# Nanobody design review: a bacterial DUF3553 protein

The target was a bacterial DUF3553 domain-containing protein, and the sequence may represent just one of its domains.

Target sequence: MSIARSQLSPEQLAHKWNRRFPIGTRVRYWTGTRDKPGKVSVTKSEAQVLGGHTAVLWVEGESGCISLSHVEPIAGGAA

The site combined strands and their connecting loops with the side of a helix. The binder was a 126-residue nanobody, numbered sequentially along its chain rather than by an antibody scheme.

Starting design: QVQLQESGGGLVQAGGSLRLSCAASGSISSIYIMGWYRQAPGKEREFVAGITNDGYTNYADSVKGRFTISRDNAKNTVYLQMNSLKPEDTAVYYCAVREFKRGPDGGYYKVVYEYWGQGTQVTVSS

Folding the sequences together gives this model.
């Protein structure tokens, strides 16, 4: 029996992130496709669900929010 | 256009309770967060609680366990039940709605409209 990890709900994904990474975590993130270098910032919110199906968070310097699929923590943790 | 009207503020003793209401007029898109922010004199406005169009809630650490946000979908009205009030909760409380549009690849949600109420004063005496 295999239950793929891709079946985690957005709420479970947000909770998993929040247990691992505090607010102020240094991250690389993308507001578009991931084939570009990405931008660096620090998180300013916990992850939460938006739009019914997406775990998101906010970073410094962006008025919008970023899907967890487009955020990666950077070694060294919080800024 | 969305207009927001807060009500339910007032003076209350520490340990007491208040319920704030925020009624939204007009049409709100399918992706939004309605929420409460507060601003005490000499301080920056800070997040208190939010609820998404899907009913997911989030709270500032300072109010978790004491405040509860809820929504009446039929009336586009959001409530903030505030229990175990402390003098530190004294502030003007603002209702806000942020509407989002999902970007083309789904990795970014852009704020397309942001609306604020006029605010309602909450004063907690010791």
């Amino acid at each position: 029996m295999s239950i793929a990890r891709s079946q985690l709900s957005p709420e479970q994904l947000a909770h998993k992130w929040n247990r691992r990474f505090p607010i102020g975590t240094r991250v690389r993130y993308w507001t578009g496709t991931r084939d570009k270098p990405g931008k660096v910032s620090v998180t300013k919110s916990e992850a939460q669900v938006l739009g019914g199906h997406t775990a998101v968070l906010w970073v410094e310097g962006e008025s919008g929010c970023i899907s967890l699929s487009h955020v990666e923590p950077i070694a060294g943790g919080a800024a | 256009q969305v207009q927001l009207q807060e009500s339910g503020g007032g003076l209350v003793q520490a340990g007491g309770s208040l319920r704030l209401s925020c009624a939204a007029s007009g049409s709100i898109s399918s992706i939004y967060i309605m929420g409460w922010y507060r601003q005490a004199p000499g301080k920056e406005r800070e997040f208190v609680a939010g609820i998404t169009n899907d009913g997911y809630t989030n709270y500032a650490d300072s109010v978790k366990g004491r405040f509860t946000i809820s929504r009446d979908n039929a009336k586009n009205t959001v409530y903030l039940q505030m229990n175990s009030l402390k003098p530190e909760d004294t502030a003007v409380y603002y209702c806000a709605v942020r509407e989002f549009k999902r970007g083309p690849d789904g990795g970014y949600y852009k704020v397309v409209y942001e609306y604020w109420g006029q605010g309602t004063q909450v004063t907690v005496s010791s």

All structures and binding outcomes here were predicted, not measured. Each variant was built on and compared with the reference, the best design so far, beginning with the starting design. Edits always refer to the binder, and target residues are labelled as such.

## 1. D54Y+N58H+R98L

In CDR2, D54 lay against target G52 and hydrogen-bonded to its backbone, while N58 grazed target E46 and Q48. R98 in CDR3 brushed target W58.

Benchmarked against the reference, the variant ranked far lower for predicted binding. No reliable pose emerged. Tyrosine may have been too bulky beside the target's glycine loop, though the edits could not be separated.

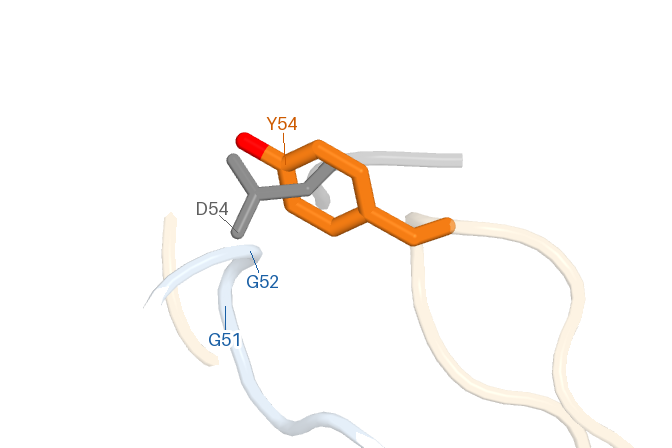
D54Y beside target G51 and G52, with the old side chain gray, the new one orange and target residues blue, as in all close-ups. Here and below, any dashes link polar atoms that lie close in one sampled model; only those that persist from model to model count as bonds in the text.

## 2. Y32H+R102Q+G107T+V111E

G107 in CDR3 made a backbone-to-backbone hydrogen bond with target S67. The others were peripheral: Y32 near target L50, R102 near target T54, and V111 near target S63 and G64.

These edits probably left the binder holding much less tightly, according to the prediction, which could not place it reliably. Glycine allows backbone shapes that threonine resists, so G107T may have disturbed the pairing.

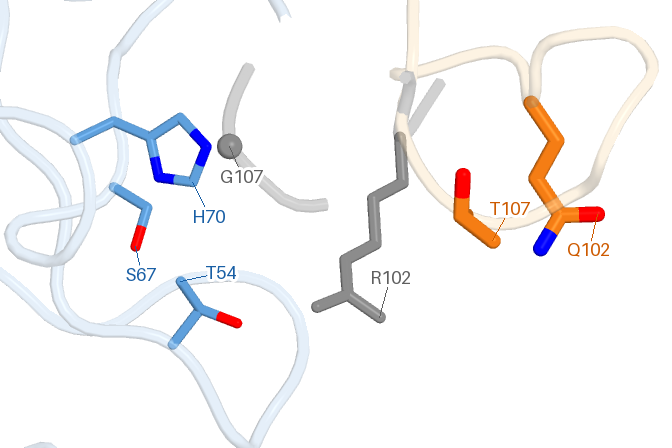
G107T and R102Q near target T54, S67 and H70, overlaid on the earlier pose.

## 3. N58S+Y108F

Y108 in CDR3 rested on target T31, G64 and I66, hydrogen-bonding to target E62 and the G64 backbone. N58 skimmed target E46 and Q48.

With these edits in place, the binder was predicted to bind more loosely. F108 kept the packing and added target C65 but lost the hydrogen bonds, while S58 stayed marginal. The missing tyrosine hydroxyl was the likelier cause.

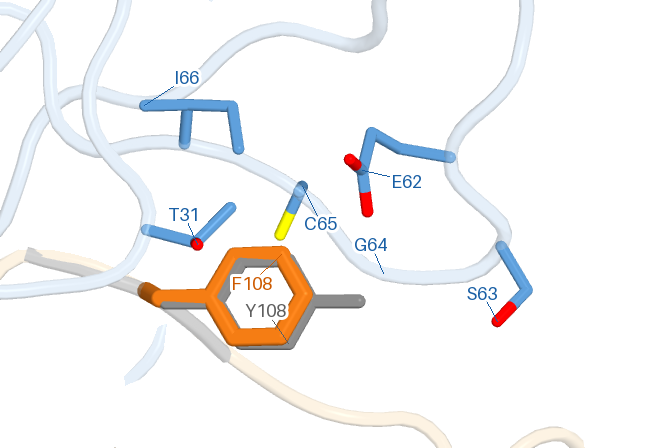
Y108F among target T31, E62, G64 and I66.

## 4. N53D+D54S+Y56W

Within CDR2, N53 grazed target G51, D54 hydrogen-bonded to the target G52 backbone, and Y56 lay against target E11 and V49.

Against the reference, the variant ranked higher for predicted binding, and it became the new reference. W56 spread across target E11, A14 and H15 on the helix and Q48 and V49 on the strand. D53 hydrogen-bonded to the backbone of target G51 and G52, while S54 kept the G52 bond and met target V49. Binder T52 gained packing and a hydrogen bond at target V49, although framework K64 lost its salt bridge to target E46. The broader ring and added backbone bonds plausibly shared the credit.

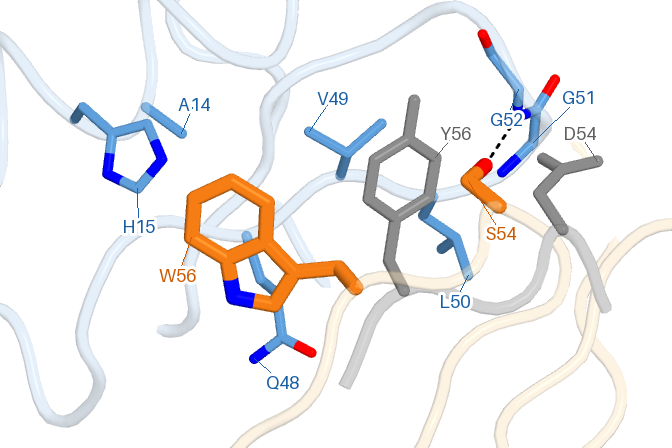
Y56W and D54S with target A14, H15, Q48, V49 and G52.

## 5. F100S+G106N

In CDR3, F100 sat on a hydrophobic patch formed by target L50, W58 and C65. G106 only brushed target S67.

The pair was expected to leave the binder holding far less tightly, and no dependable pose was found. Serine could hardly cover the patch as a phenyl ring had, though losing the flexible glycine may also have mattered.

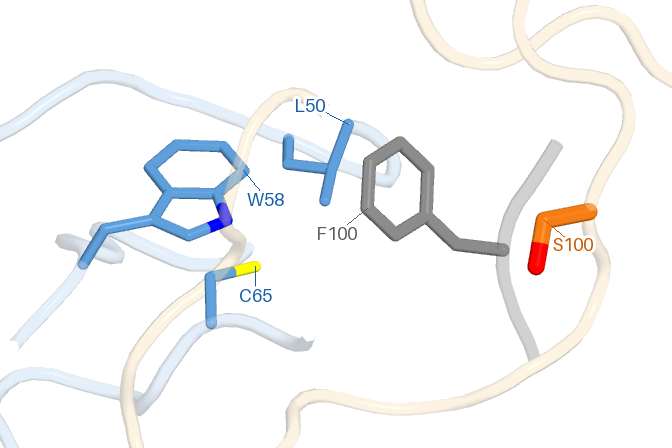
F100S beside target L50, W58 and C65, overlaid on the earlier pose.

## 6. I31L+Y109I+K110S

I31 in CDR1 touched target L50 and G51. Y109 in CDR3 covered target L50, T54, V56 and C65, hydrogen-bonded to T54 and paired backbones with C65. K110 grazed target G64.

Once these edits were made, the modelled binder bound more loosely. I109 retained only its packing and backbone bond with target C65, L31 kept only target L50, and S110 remained peripheral. Binder R102 gained a hydrogen bond to target T54, apparently too little to offset the lost ring.

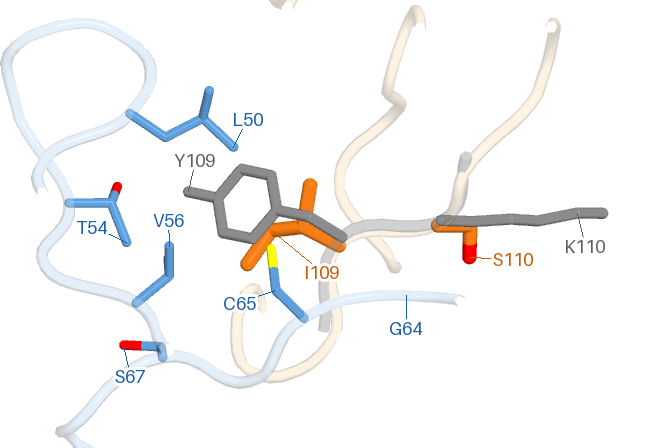
Y109I and K110S near target L50, T54, V56, G64 and C65.

## 7. W56L+N58A

W56 spanned the target's helix and strand, from E11, A14 and H15 to Q48 and V49. N58 only skimmed target Q48.

Compared with the reference, the variant ranked far lower for predicted binding. Its position on the target was unresolved. Leucine probably lacked the reach and flat face to bridge both surfaces.

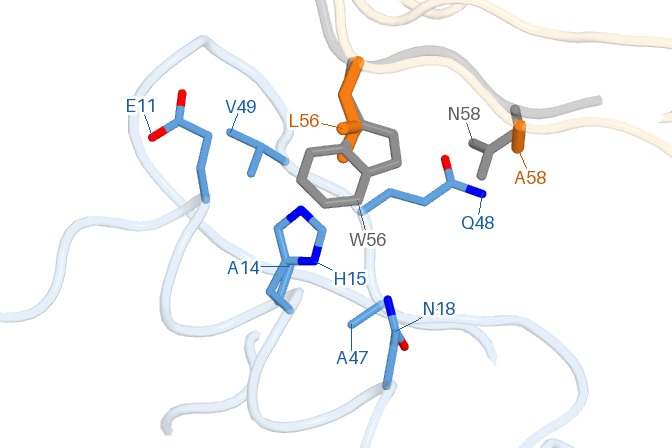
W56L near target E11, A14, H15, Q48 and V49.

## 8. I33L+F100P+D105R+G107S

I33 in CDR1 and F100 both leaned on target L50 and W58, with F100 also reaching target C65. D105 touched target G32 and hydrogen-bonded to the target T33 backbone, while G107 paired with target S67.

Together the edits were predicted to leave binding much weaker, without a credible pose. Proline removed an aromatic ring and restricted the CDR3 backbone, one plausible cause among several.

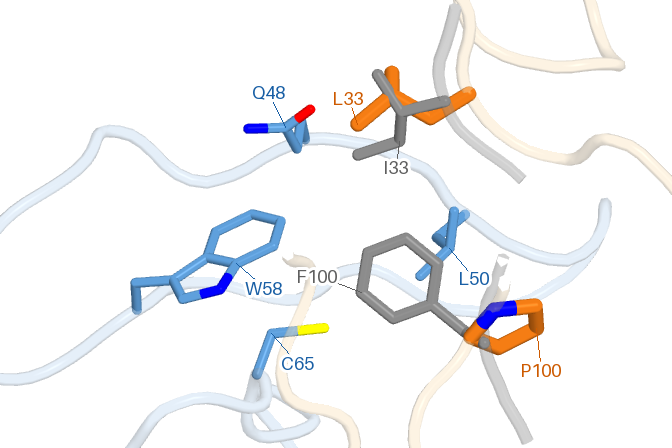
I33L and F100P near target L50, W58 and C65, overlaid on the earlier pose.

## 9. I33R+Y109H

I33 contacted target L50 and W58. Y109 covered target L50, V56 and C65 and hydrogen-bonded to target T54.

With both substituted, the binder was computed to bind far more loosely and had no settled pose. A charged arginine and a smaller, more polar ring were probably poor partners for this largely hydrophobic surface.

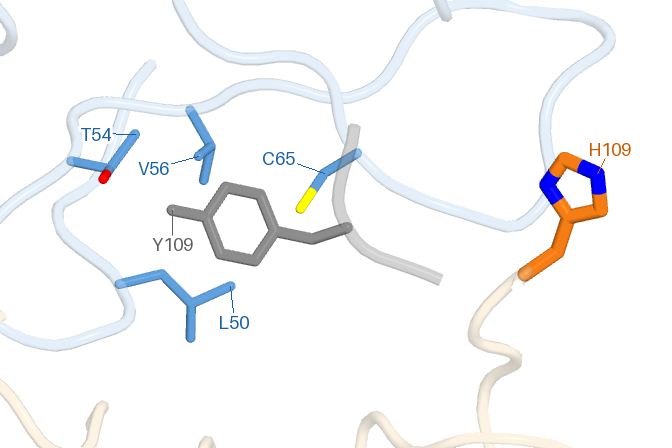
Y109H beside target L50, T54, V56 and C65, overlaid on the earlier pose.

## 10. Y32H+W56F+F100G+Y109D

Y32 grazed target L50, W56 bridged the target's helix and strand, and F100 and Y109 shared the surface around target L50 and C65.

Set against the reference, the variant ranked far lower for predicted binding. It could not be placed with confidence. Removing both CDR3 rings and introducing a charge there probably sufficed, so little could be learned about W56F itself.

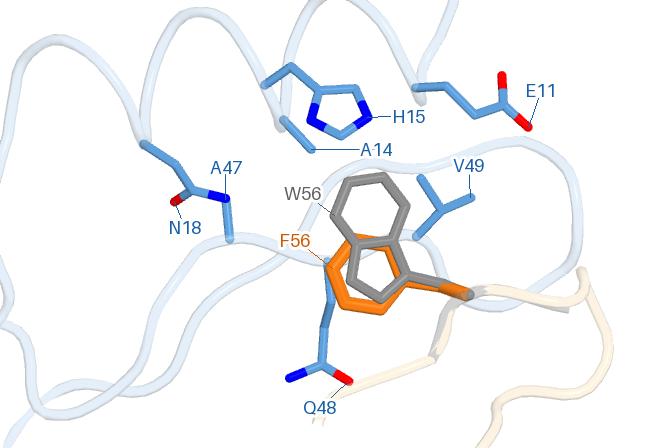
W56F near target A14, H15, Q48 and V49, overlaid on the earlier pose.

## 11. D53L+F100Y+Y108S

D53 hydrogen-bonded to the backbone of target G51 and G52, and F100 covered target L50, W58 and C65. Y108 lay across target T31, E62, G64 and I66.

The prediction had these edits leaving the binder much less tightly bound, with no trustworthy pose. Leucine's side chain could not hydrogen-bond, and serine lacked tyrosine's reach. Either might explain the loss, leaving the added hydroxyl at position 100 unjudged.

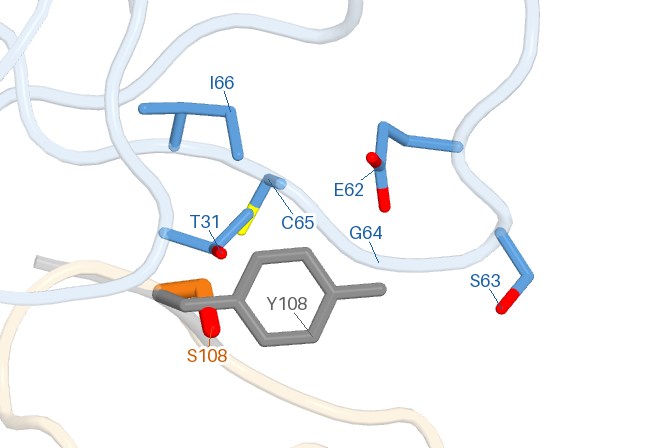
Y108S among target T31, E62, G64 and I66.

## 12. I31L+N58I+R98Y+Y108R

I31 touched target L50 and G51, while N58 and R98 brushed target Q48 and W58, respectively. Y108 supplied packing and hydrogen bonds around target E62 and G64.

Carrying these edits, the binder was expected to bind far more loosely, and no clear pose resulted. Arginine could in principle pair with target E62, but it may have been a poor substitute for a rigid ring.

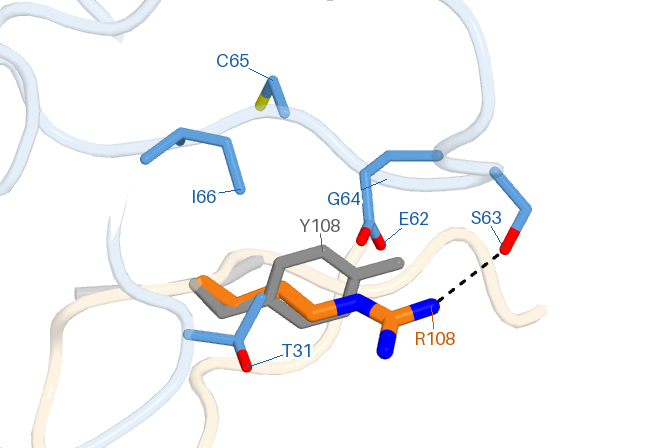
Y108R among target T31, E62, G64 and I66.

## 13. I31H+N58A+D105R

I31 lay on target L50 and G51, and N58 skimmed target Q48. D105 touched target G32 and hydrogen-bonded to the target T33 backbone.

Relative to the reference, the variant ranked far lower for predicted binding. H31 and A58 kept similar contacts, while R105 touched target G32 and T33 without the hydrogen bond. Binder I33 lost target L50, which D53 gained, and Y108 lost packing on target E62. The charge reversal may have hurt, but these modest shifts did not explain so large a drop.

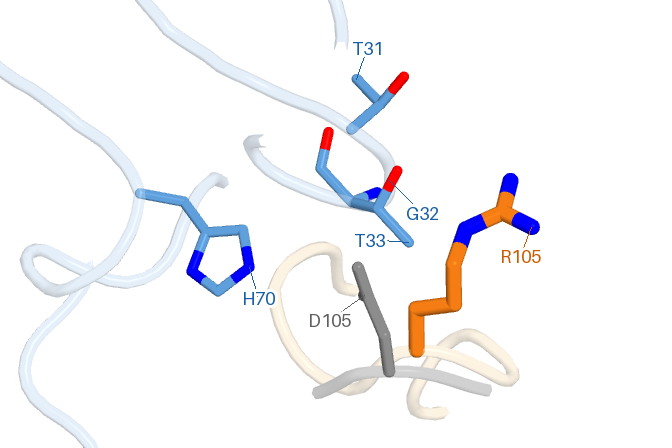
D105R near target T31, G32, T33 and H70.

## 14. T52I+D53N

T52 in CDR2 rested on target V49 and L50 and hydrogen-bonded to the V49 backbone. D53 bonded to the backbone of target G51 and G52.

The edits probably left the binder far less tightly bound, as modelled, and its pose was uncertain. N53 had been compatible with a pose in the starting design, so suspicion fell on T52I, which added bulk and removed a hydroxyl.

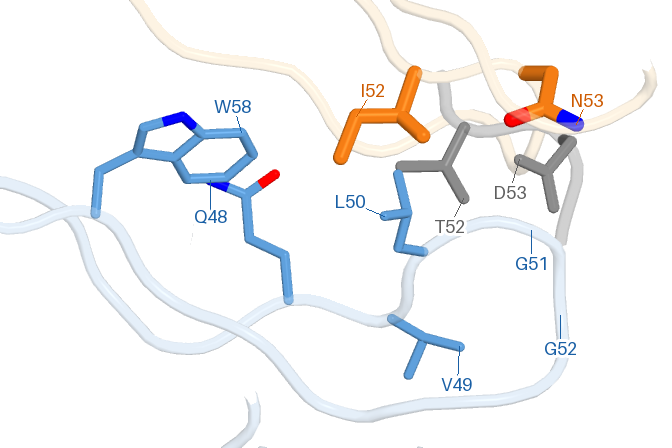
T52I and D53N beside target V49, L50, G51 and G52.

## 15. W56Y+Y109F

W56 reached target E11, A14, H15, Q48 and V49. Y109 combined hydrophobic packing with a hydrogen bond to target T54.

With these rings exchanged, the binder was predicted to bind more loosely. Y56 kept target Q48 and V49 and hydrogen-bonded to target N18 and the A47 backbone, but lost its packing on the helix. F109 preserved its packing and backbone pairing without the bond to target T54. Lost helix coverage, the missing hydroxyl, or both could have been responsible.

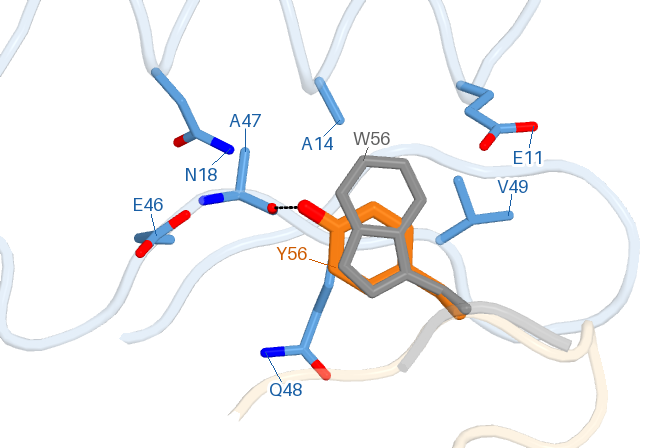
W56Y among target E11, A14, N18, A47, Q48 and V49.

## 16. I31V+I33V+Y108D+Y109N

I31 and I33 both touched target L50. Y108 and Y109 lay along the target segment containing G64, C65 and I66, each contributing packing and hydrogen bonds.

Benchmarked against the reference, the variant ranked far lower for predicted binding, with no convincing pose. Losing both tyrosine rings was the likeliest cause, and D108 may also have repelled target E62.

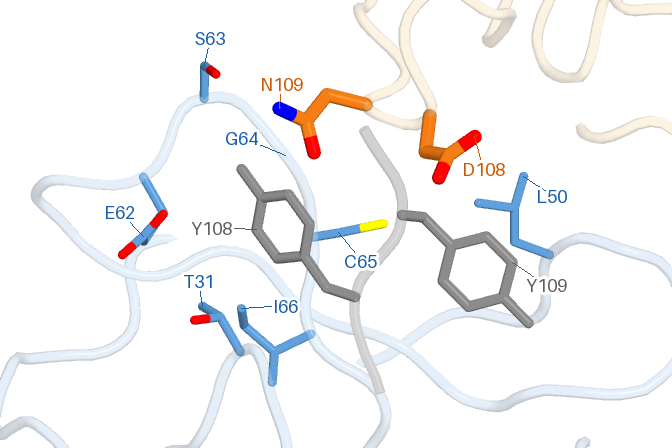
Y109N and Y108D near target L50, E62, G64, C65 and I66, overlaid on the earlier pose.

## 17. I33V+N58Q

I33 contacted target L50 and W58, whereas N58 only grazed target Q48.

The pair was predicted to leave the binder holding more tightly, and this variant became the reference. V33 kept target W58 but released L50, and the longer Q58 reached target S45. Binder T52 shifted its packing from target V49 to Q48, D53 met target L50, and Y108 lost packing on target E62. Glutamine's reach or a slight resettling of CDR2 may have helped. The result also suggested that I33V had not driven the previous variant's loss.

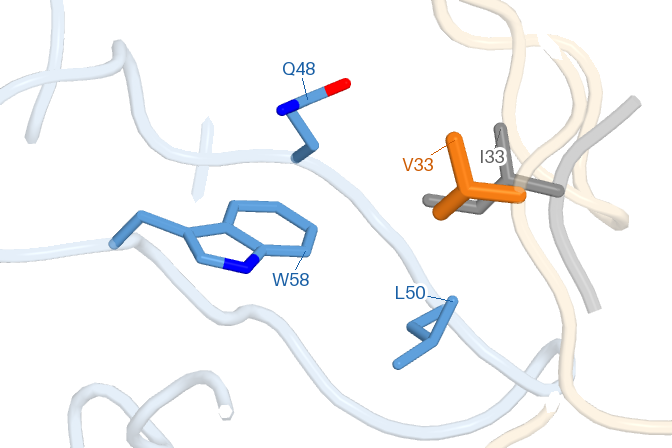
I33V near target Q48, L50 and W58.

## 18. I31D+Y32N+T57S+V112T

In CDR1, I31 lay on target L50 and G51, and Y32 brushed L50. T57 and V112 had no persistent contact with the target.

Once these edits were made, the binder was computed to bind more tightly, and they were carried forward. D31 kept target L50 and hydrogen-bonded to target H53. N32 stayed marginal, and S57 and T112 still made no lasting contact. Binder S54 gained a bond to the target G51 backbone, D105 packed against target T33, and Y109 reached target H53. Pairing aspartate with histidine was a plausible source of the gain, though it was not isolated.

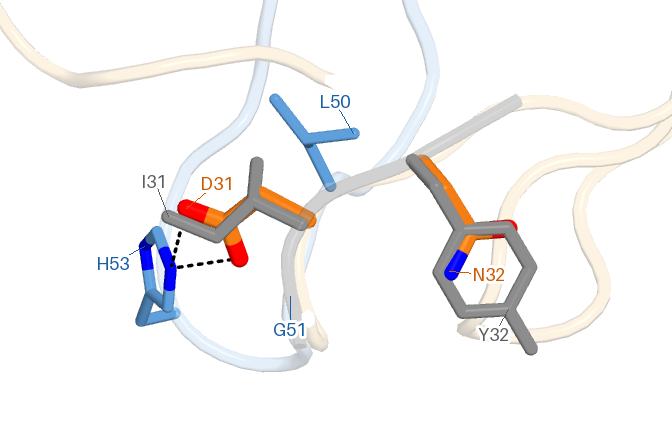
I31D and Y32N beside target L50, G51 and H53.

## The final design

Variant 18 was the best overall, accumulating I31D+Y32N+I33V+N53D+D54S+Y56W+T57S+N58Q+V112T. Its predicted binding was far better than the starting design's, and its interface was modelled with confidence. In that model, Q58 also hydrogen-bonded to target Q48.

Final sequence: QVQLQESGGGLVQAGGSLRLSCAASGSISSDNVMGWYRQAPGKEREFVAGITDSGWSQYADSVKGRFTISRDNAKNTVYLQMNSLKPEDTAVYYCAVREFKRGPDGGYYKVTYEYWGQGTQVTVSS

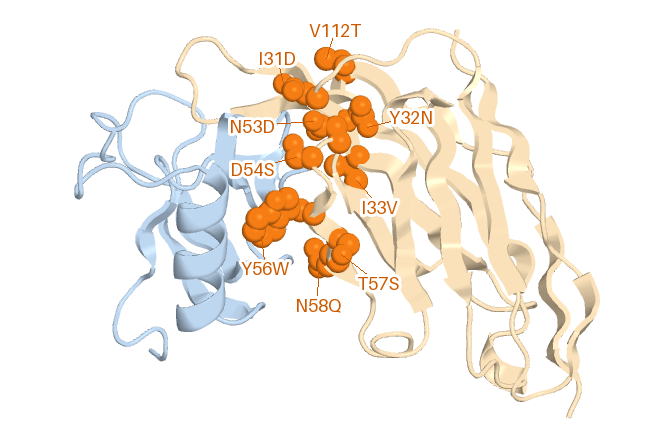
The final complex, with the target pale blue, the binder pale orange and side chains that differ from the start as orange spheres.

## What the predictions favored

The predictions favored an aromatic CDR3: F100 on target L50, W58 and C65, Y108 hydrogen-bonding to target E62, and Y109 covering target L50 and V56 while bonding to T54. They also favored retaining G107, whose backbone paired with target S67, and D105 beside target G32 and T33.

In CDR2, they favored tryptophan at 56 to bridge helix and strand, small polar residues at 52 to 54 to engage the backbone of target V49, G51 and G52, and glutamine at 58. In CDR1, aspartate at 31 suited target H53, and a compact hydrophobic valine at 33 suited target W58.

The changes to avoid were shrinking or charging the aromatic positions, removing the hydroxyls of Y108 and Y109, adding bulk at 52 to 54, and placing arginine at 33 or 105. Every variant combined edits, so these preferences remain inferences about individual positions.